# Designing a minibinder for a PDZ domain-containing protein

The target is a PDZ domain-containing protein from Myxococcota.

Target sequence: MSKIDASVITTWRIARRVTLAAIVVAGTMSTAAAVSQRMAQHPCQATAAQTINYYTYSGIGVELTQDGNDFVVSRVFPGTPADGMLYPGAVLLSVDGESPENIADWTRHIRGSAGTYVELEVAYPCSGHDKVLIERSVVQLAY

Starting binder sequence: SEKEERLNKAIAELFKQYFELAPVFVVAMKNPSPASAGLLERAINAFEAVEKVVENGTKEEFIEEARELVSLGNQLRDMLI

Predicted complex (target, then binder):
């Protein structure tokens, strides 16, 4: 059995710190808001600096989940190409004429170069099928 | 040894994949949804399992737990289209 060496321990601590530091910054935003409110009562007010990081990808701005054999839109992120074109509860039937069998393949077909188009066939409960053409863009999710 | 080289290469690859997935974990943790809650719970458990193995485990055990963590990160990433 191969013992964990110092390089693995050190690298994991860095990986953990990067992840937890990002979460802690979000937690301190509530604390920073409280500090900013108190500082607003003093003449030497400093503008609260917020660090905003982004997870960035090229796609349409939808959260997709699998419900049994169905691939369902669970969320549409505001200001993205899908906003106003897809709604939560939409069942994805095909992408560019193909019907992937798992979420990873759906993602691979729908993500793509910004400025290109993807055609989705969707079904809504109590509504018929619909086809939508959505322009891919750079999607940024703040964290 | 040849075995040790294989283990070190696997560990290096898993760290590379983890660093690419770290923002996905953070976004998911900060923006939970009913759809991601189960994966998030499993991801937190996998994170803790890796932590425990780093303290008291072997390279083989680390690889096993880190593969699960990376797999969950890929699943969370693949929800975002």
């Amino acid at each position: 059995m191969s013992k964990i060496d110092a390089s693995v321990i050190t690298t994991w601590r860095i990986a953990r710190r990067v992840t937890l530091a990002a979460i802690v910054v979000a937690g301190t935003m509530s604390t920073a808001a409280a500090v900013s409110q108190r500082m607003a009562q003093h003449p030497c007010q400093a503008t609260a600096a917020q660090t905003i990081n982004y997870y960035t990808y090229s796609g349409i701005g939808v959260e997709l989940t699998q419900d049994g054999n169905d691939f369902v839109v669970s969320r549409v992120f505001p200001g993205t190409p899908a906003d106003g074109m897809l709604y939560p509860g939409a069942v994805l039937l095909s992408v560019d004429g193909e019907s992937p069998e798992n979420i990873a393949d759906w993602t691979r077909h729908i993500r793509g170069s910004a400025g290109t188009y993807v055609e989705l066939e969707v079904a809504y409960p109590c509504s018929g099928h619909d086809k939508v053409l959505i322009e891919r863009s750079v999607v940024q999710l703040a964290y | 040894s040849e075995k040790e080289e294989r283990l070190n290469k696997a560990i290096a690859e898993l760290f590379k994949q983890y660093f690419e997935l770290a923002p996905v974990f953070v976004v998911a943790m900060k923006n939970p949804s009913p759809a991601s809650a189960g994966l998030l719970e499993r991801a937190i458990n996998a994170f803790e399992a890796v932590e425990k193995v780093v303290e008291n485990g072997t390279k083989e055990e680390f690889i096993e737990e880190a593969r699960e963590l990376v797999s969950l990160g890929n699943q969370l990433r693949d929800m975002l289209i």

Every structure and outcome described here is computed, and none comes from a measurement.

## The binder's tail and the target's Trp12 helix

Round 1 makes I81V at the binder's C-terminus. Ile81 forms backbone hydrogen bonds with the target's Tyr57, Ile60, Gly61 and Val62, and its side chain sits among the target's Ile60, Val62, Leu64, Thr107 and Ile110. Does I81V leave binding unchanged?

Yes, predicted binding is about the same, and the starting design remains the baseline. Valine loses the side-chain contact with Ile60 but keeps the rest, which apparently suffices.

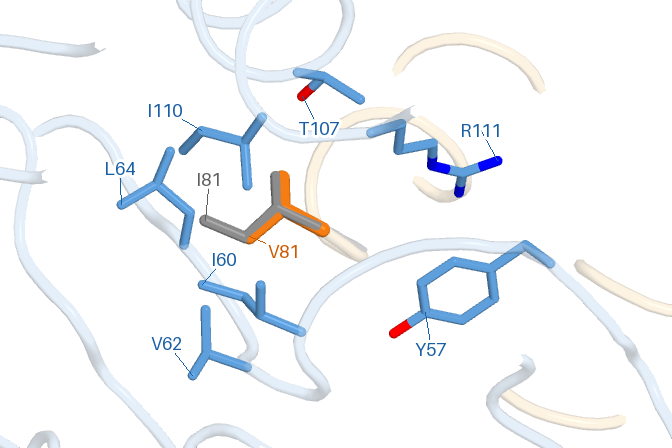
I81V, with the old side chain in gray, the new one in orange and target residues, including Ile60, Val62 and Leu64, in blue. Only one of the repeated predictions is pictured each time, with dashes for its possible hydrogen bonds; some don't hold up in repeat predictions, and the text doesn't count them.

Round 2 combines A22M/E51D/V54A/R77E. Binder Ala22 grazes target Thr19, while binder Glu51 hydrogen-bonds to target Trp12 and forms a salt bridge with target Arg16. Binder Val54 rests on the target's Ile9 and Trp12, and binder Arg77 bonds through its backbone to target Arg111. Does this variant bind less or more avidly than the baseline?

More avidly, by prediction, and it becomes the baseline. Met22 reaches the target's Val18 and Thr19, Asp51 preserves both polar links, Ala54 keeps only Trp12, and Glu77 adds packing and a hydrogen bond with target Tyr55. Elsewhere, binder Glu55 gains a salt bridge to target Arg13. Extra buried surface may help, but no single mutation can be given the credit.

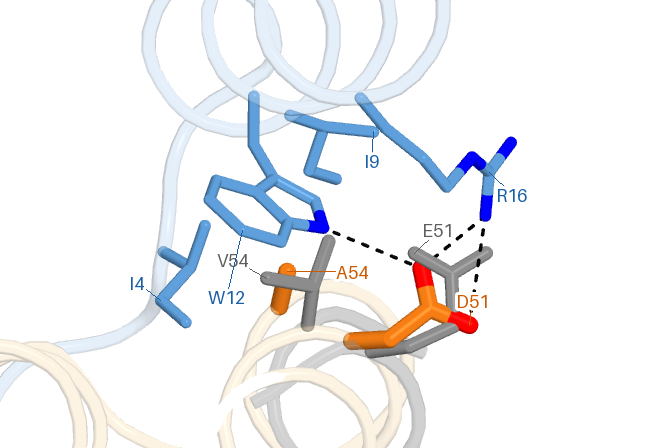
E51D and V54A beside the target's Ile4, Ile9, Trp12 and Arg16.

Round 3 applies I81V to the new baseline, where Ile81 still occupies the pocket around the target's Ile60, Val62 and Leu64. What is the verdict on I81V?

Neutral in the predictions, so the baseline stands. Valine again gives up only the packing against Ile60, suggesting that isoleucine's extra carbon contributes little.

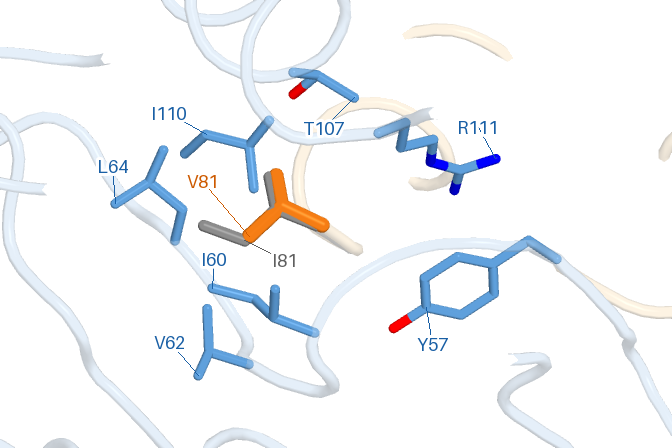
I81V among the target's Ile60, Val62, Leu64, Thr107 and Ile110.

## The binder's first helix and the adjoining loop

Round 4 makes S33I in the loop after the binder's first helix, where Ser33 hydrogen-bonds to target Glu63. Does S33I make the binder stick better to the target?

No, it makes predicted binding far worse, and serine stays. Isoleucine leans on target Ser74 but has no hydroxyl to offer Glu63. Binder Val27 and Lys30 also lose contact with the target's Tyr143 and Ile23, respectively, so the cost may be both a missing hydrogen bond and a disturbed neighborhood.

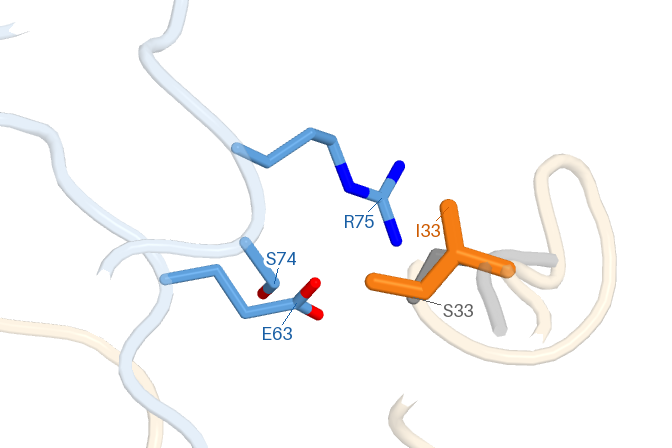
S33I with the target's Glu63, Ser74 and Arg75.

Round 5 makes P23F in the first helix, where Pro23 lies against two target rings, Tyr55 and Tyr143. Does P23F leave binding unchanged?

No, predicted binding falls sharply, and the mutation is dropped. Phe23 touches only Tyr143, while binder Val27 picks up a contact with Tyr55. A large aromatic side chain probably cannot fit where compact proline meets both tyrosines.

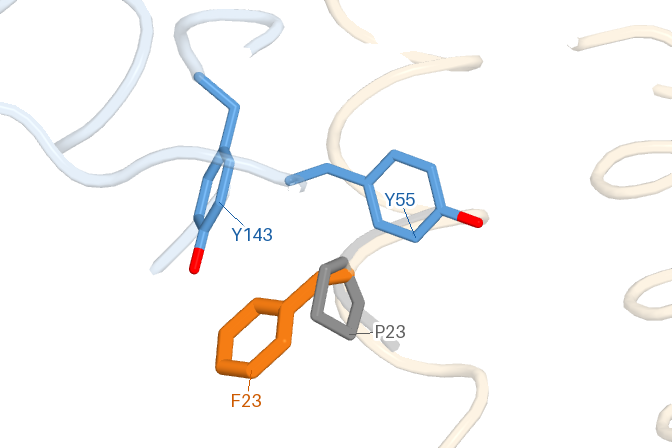
P23F with the target's Tyr55 and Tyr143.

Round 6 makes M29V near the end of the same helix, where Met29 contacts target Ile23. Would you expect this variant to bind less or more avidly than the baseline?

More avidly, as computed, and M29V is carried forward. Val29 contacts the same Ile23, so the contacts do not explain the gain. One possibility is that a shorter hydrophobic side chain does the same job while giving up less flexibility on binding.

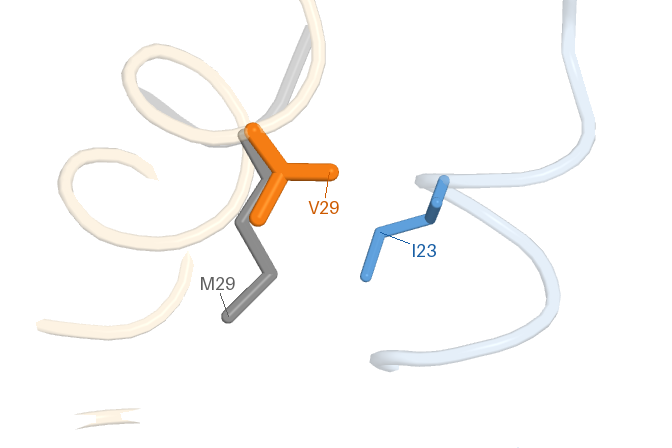
M29V next to the target's Ile23.

## Around the PDZ groove and the target's Tyr55

Round 7 makes D78I at the end of the binder's third helix. Asp78 rests against target Ala104, and its backbone hydrogen-bonds to target Thr107. What is the verdict on D78I?

Detrimental to predicted binding, so aspartate is retained. Ile78 keeps both interactions and adds packing with the target's Ile103 and Thr107, so the contacts alone do not account for the decline. Aspartate may better suit the transition from helix to strand than a bulky, branched residue does.

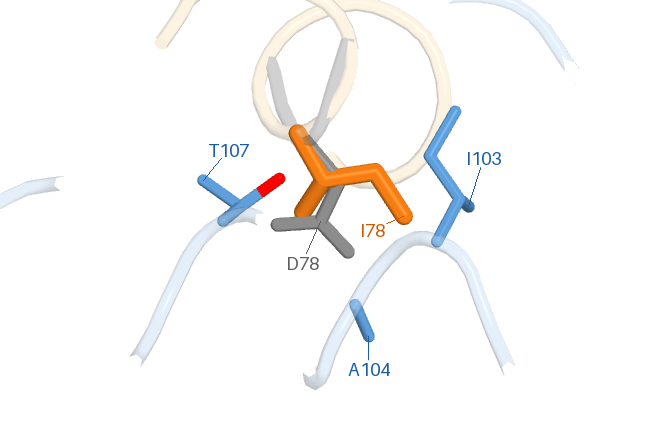
D78I with the target's Ile103, Ala104 and Thr107.

Round 8 makes P23Y, replacing the binder proline that nestles against the target's Tyr55 and Tyr143. In your view, does P23Y make the binder stick better?

No, modelled binding is much worse, and proline stays. Like phenylalanine, tyrosine holds on to Tyr143 and loses Tyr55. Binder Asn31 gains a hydrogen bond to the backbone of target Ala142, but this does not compensate. The two aromatic substitutions together point to limited room, or to a need for proline's particular backbone shape.

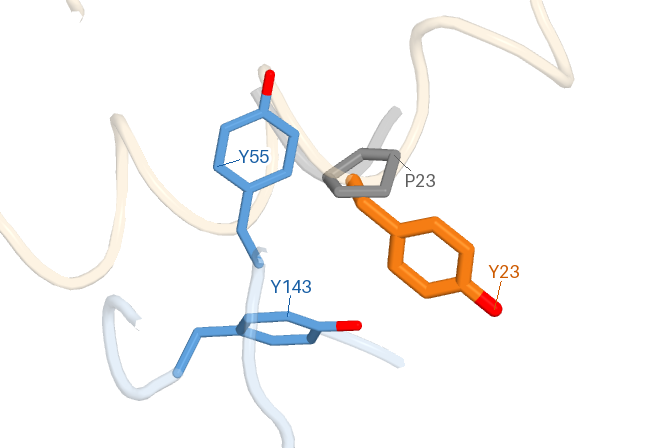
P23Y beside the target's Tyr55 and Tyr143.

Round 9 tries I81V with binder Val29 now in place. Ile81 still pairs with the target backbone at Ile60, Gly61 and Val62 and fills the adjacent pocket. Does I81V leave binding unchanged here?

Yes, predicted binding is essentially unchanged, and the baseline is kept. This time valine loses the backbone hydrogen bond to Ile60 as well as the packing there. The remaining bonds and pocket contacts seem enough to secure the tail.

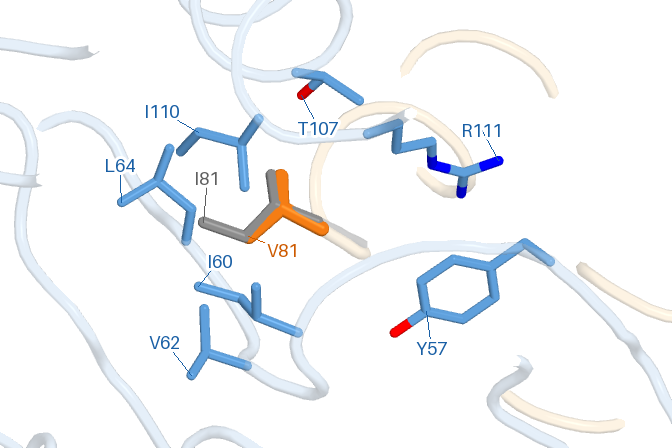
I81V with target residues including Tyr57, Ile60, Val62 and Leu64.

Round 10 makes E77Q in the third helix. Glu77 lies against target Tyr55 and hydrogen-bonds to it, while its backbone bonds to target Arg111. Does this variant bind less or more avidly than the baseline?

About equally avidly, by prediction, so glutamate remains. Glutamine reproduces all of these interactions, which suggests that the negative charge is not needed.

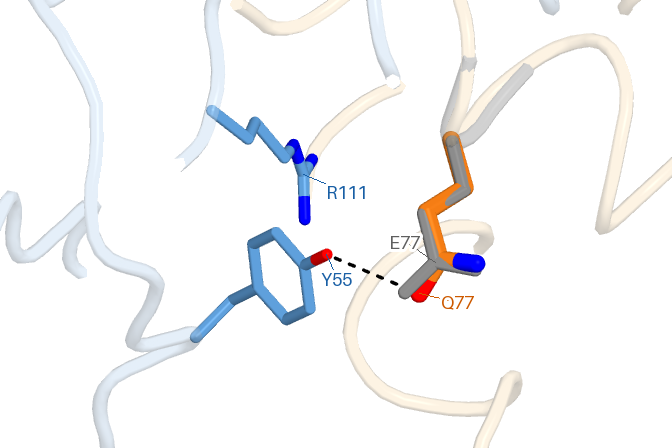
E77Q with the target's Tyr55 and Arg111.

## The binder's loop and the helices on either side

Round 11 makes P32D in the binder's loop, where Pro32 only brushes target Arg75. What is the verdict on P32D?

Detrimental in the predictions, and it is set aside. Asp32 stays at the fringe of Arg75 and forms no salt bridge despite the opposite charge. Nearby, binder Lys30 trades its contacts with the target's Ala22 and Ile23 for a hydrogen bond to the backbone of target Ala142. Proline's rigidity may help hold this region in position.

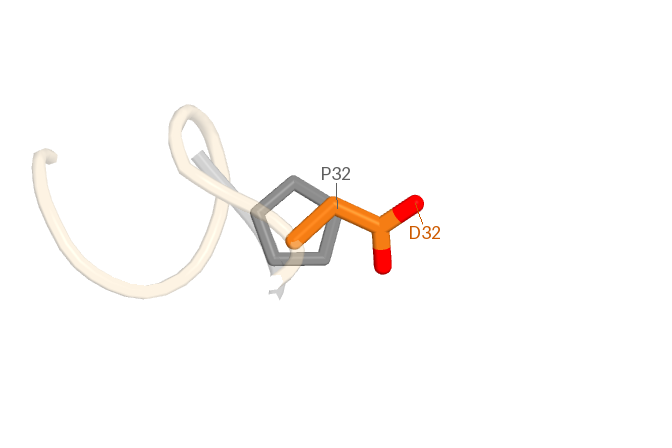
P32D, with no target residue close enough to be drawn.

Round 12 makes Y18D in the first helix. Tyr18 covers target Ala15 and hydrogen-bonds to target Thr19. Does Y18D make the binder stick better to the target?

No, predicted binding becomes far weaker, so tyrosine is kept. Asp18 loses both interactions and merely skims target Trp12, and neighboring binder Phe19 also loses Ala15. Aspartate is probably too short to reach Thr19, and it puts a charge beside a largely nonpolar surface.

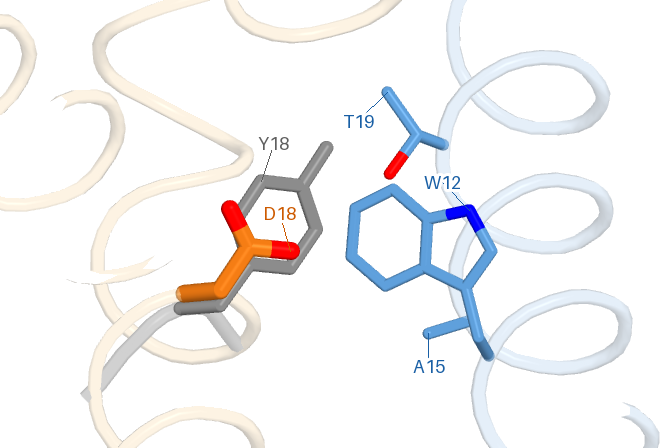
Y18D with the target's Trp12, Ala15 and Thr19.

Round 13 makes E48I in the second helix, where Glu48 has no lasting contact with the target. Does E48I leave binding unchanged?

No, predicted binding goes up, and this variant becomes the baseline. Ile48 makes no lasting contact either, and binder Leu69 loses its packing against target Trp12, so the contacts offer no explanation. An indirect effect on the binder's own packing or charge is possible.

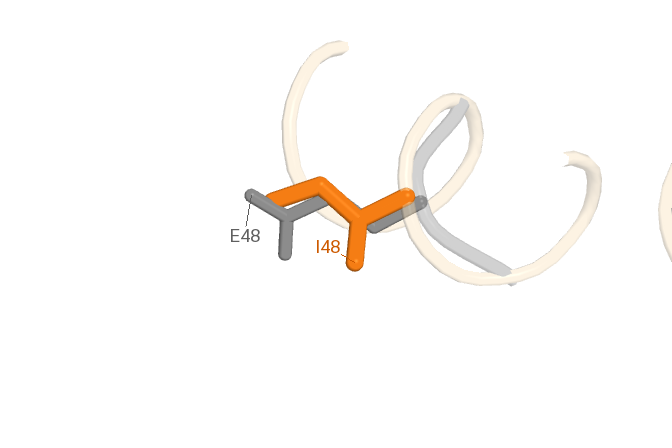
E48I, with no target residue near enough to appear.

## The binder's strand and hydrophobic face

Round 14 tests I81V on the baseline carrying Ile48. Ile81 is still surrounded by the target's Ile60, Val62, Leu64, Thr107 and Ile110. Does the valine variant bind less or more avidly?

About equally avidly, as modelled, and isoleucine stays. Valine retains the backbone bonds and sheds only the packing with Ile60. Across these baselines, the pocket appears to accept either branched hydrophobic residue.

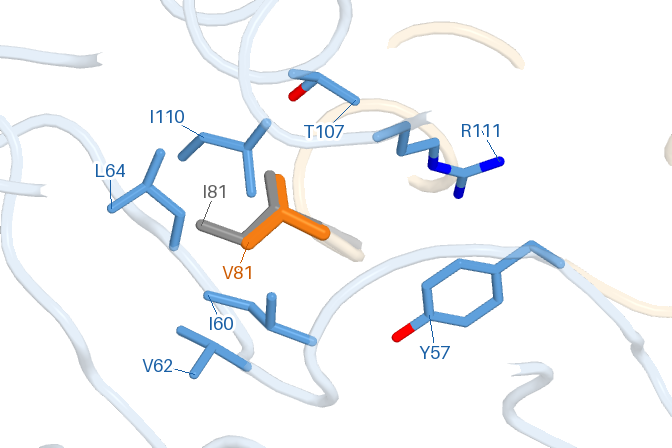
I81V with target residues including Ile60, Val62, Leu64 and Ile110.

Round 15 combines F15L/V27A/E55D/E65Y. In the binder's first helix, Phe15 spans the target's Val8, Thr11 and Trp12, and Val27 meets the target's Leu141 and Tyr143. Binder Glu55 pairs with target Arg13, while binder Glu65, in the third helix, has no regular target partner. What is the verdict on this set?

Strongly detrimental to predicted binding, and none of it is kept. Leu15 reaches only Thr11, and Ala27 scarcely meets the target's Ala142 and Tyr143. Asp55 maintains the salt bridge, and Tyr65 finds no stable contact. Shrinking two hydrophobic side chains is a plausible cause, though the four effects cannot be separated.

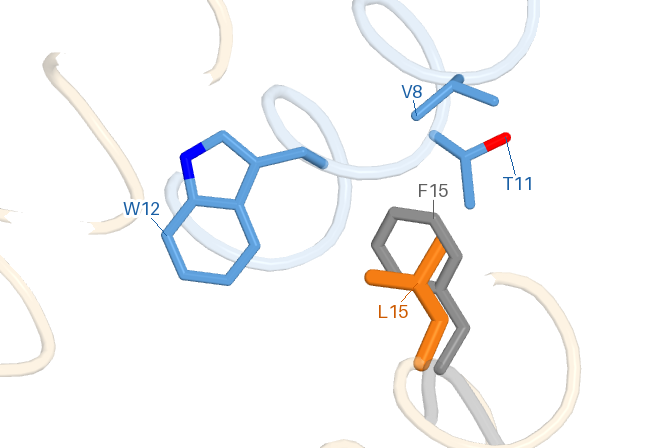
F15L with the target's Val8, Thr11 and Trp12.

Round 16 makes M79Y in the binder's strand. Met79 lies along target Glu63 and pairs backbone to backbone with target Leu64. Do you think M79Y makes the binder stick better?

No, it makes computed binding worse, so methionine remains. Tyr79 keeps the backbone bond, but its side chain leaves Glu63 for target Ile103. Flexible methionine may follow the edge of the target's strand more closely than a rigid ring can.

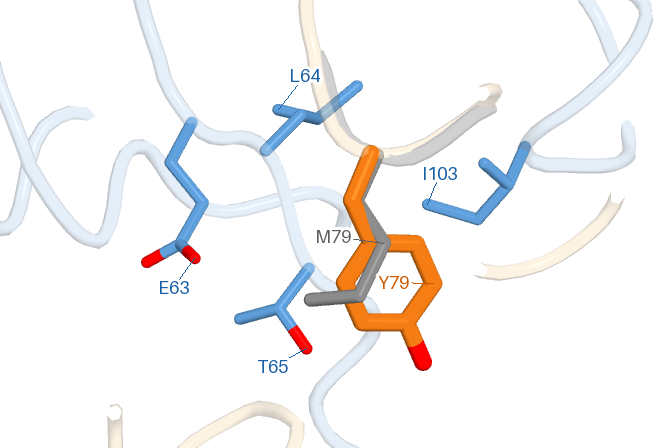
M79Y with the target's Glu63, Leu64, Thr65 and Ile103.

## Polar edges and the target's N-terminus

Round 17 makes S36A near the start of the second helix, where Ser36 has only a glancing contact with target Glu63. Does S36A leave binding unchanged?

Yes, predicted binding stays roughly where it was, and the baseline holds. Alanine sits just as lightly against Glu63. Unlike binder Ser33, this serine makes no hydrogen bond to the target, which may be why its hydroxyl is dispensable.

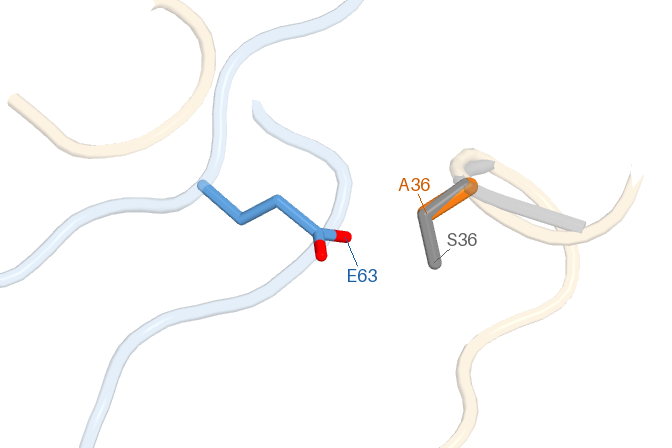
S36A near the target's Glu63.

Round 18 makes E77K, reversing the charge of the binder residue that engages target Tyr55 with its side chain and target Arg111 with its backbone. Does this variant bind less or more avidly than the baseline?

About equally avidly in the predictions, so Glu77 is kept. Lysine retains the backbone bond but loses both the packing and the hydrogen bond with Tyr55. Since glutamate, glutamine and lysine fare alike, neither the charge nor this position's contact with Tyr55 seems to matter much.

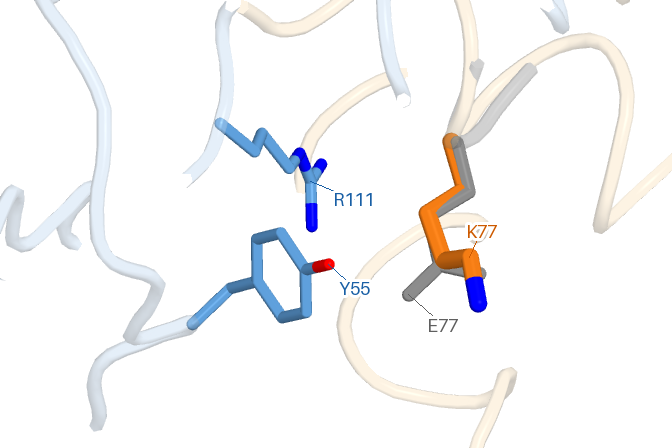
E77K beside the target's Tyr55 and Arg111.

Round 19 combines E4L/S36M/V50I/K59R. Binder Glu4 hydrogen-bonds to target Ser2, binder Ser36 grazes target Glu63, and binder Val50 rests on target Trp12. Binder Lys59 runs along the target's Ser2, Lys3 and Ile4 and forms a salt bridge with its Asp5. What is the verdict on this combination?

Severely detrimental, as predicted, and it is discarded. Leu4 loses the hydrogen bond, Met36 settles against Glu63, and Ile50 stays on Trp12. Arg59 keeps lysine's contacts and adds a bond to the backbone of Lys3. Binder Phe47 and Asp51 lose packing with the target's Thr19 and Trp12, respectively. The missing bond or crowding near Trp12 could be responsible, but none of these mutations is tested alone.

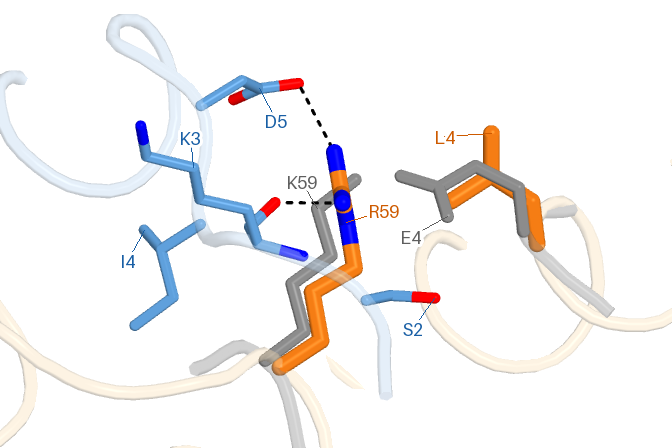
K59R and E4L with the target's Ser2, Lys3, Ile4 and Asp5.

## The whole interface

The best design is the baseline from round 13, which carries A22M/M29V/E48I/E51D/V54A/R77E and is predicted to bind far better than the starting design.

Its sequence: SEKEERLNKAIAELFKQYFELMPVFVVAVKNPSPASAGLLERAINAFIAVDKVAENGTKEEFIEEARELVSLGNQLEDMLI

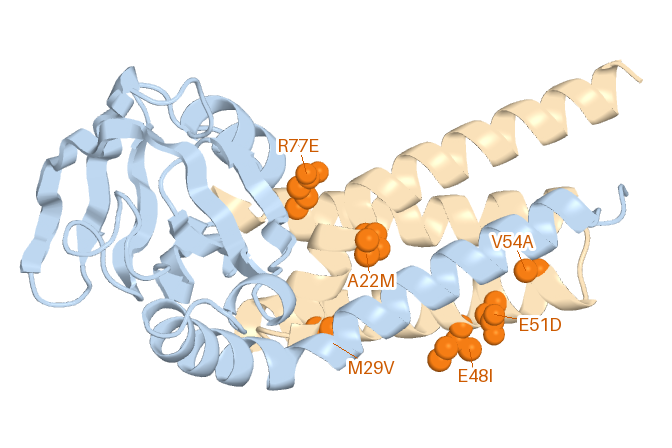
The whole final complex, with the target in pale blue, the binder in pale orange and the side chains that differ from the start as orange spheres.

In the PDZ groove, the predictions favor a short C-terminal binder strand that pairs with the target backbone between Ile60 and Leu64. Binder position 81 takes isoleucine or valine, and binder Leu80, never varied, lies against the target's Tyr55, Tyr57, Phe77 and Leu141. Methionine is preferred to tyrosine at binder position 79 and aspartate to isoleucine at 78, while 77 accepts long polar side chains of differing charge.

Along the target's N-terminal helix, the favored design presents a broad hydrophobic face made of binder Phe15, Tyr18, Met22, Val29 and Phe47. Single mutations support tyrosine over aspartate at 18 and valine over methionine at 29. Acidic binder residues at 51 and 55 meet the target's Arg16 and Arg13, and isoleucine is favored at binder position 48 without a direct contact.

Between these regions, the predictions favor compact binder Pro23 against the target's Tyr55 and Tyr143, along with a binder loop that keeps Pro32 and the hydrogen bond from Ser33 to target Glu63. They argue against aromatic rings at binder position 23, aspartate at 18 or 32, and isoleucine at 33. Less certainly, they also argue against shrinking binder Phe15 and Val27.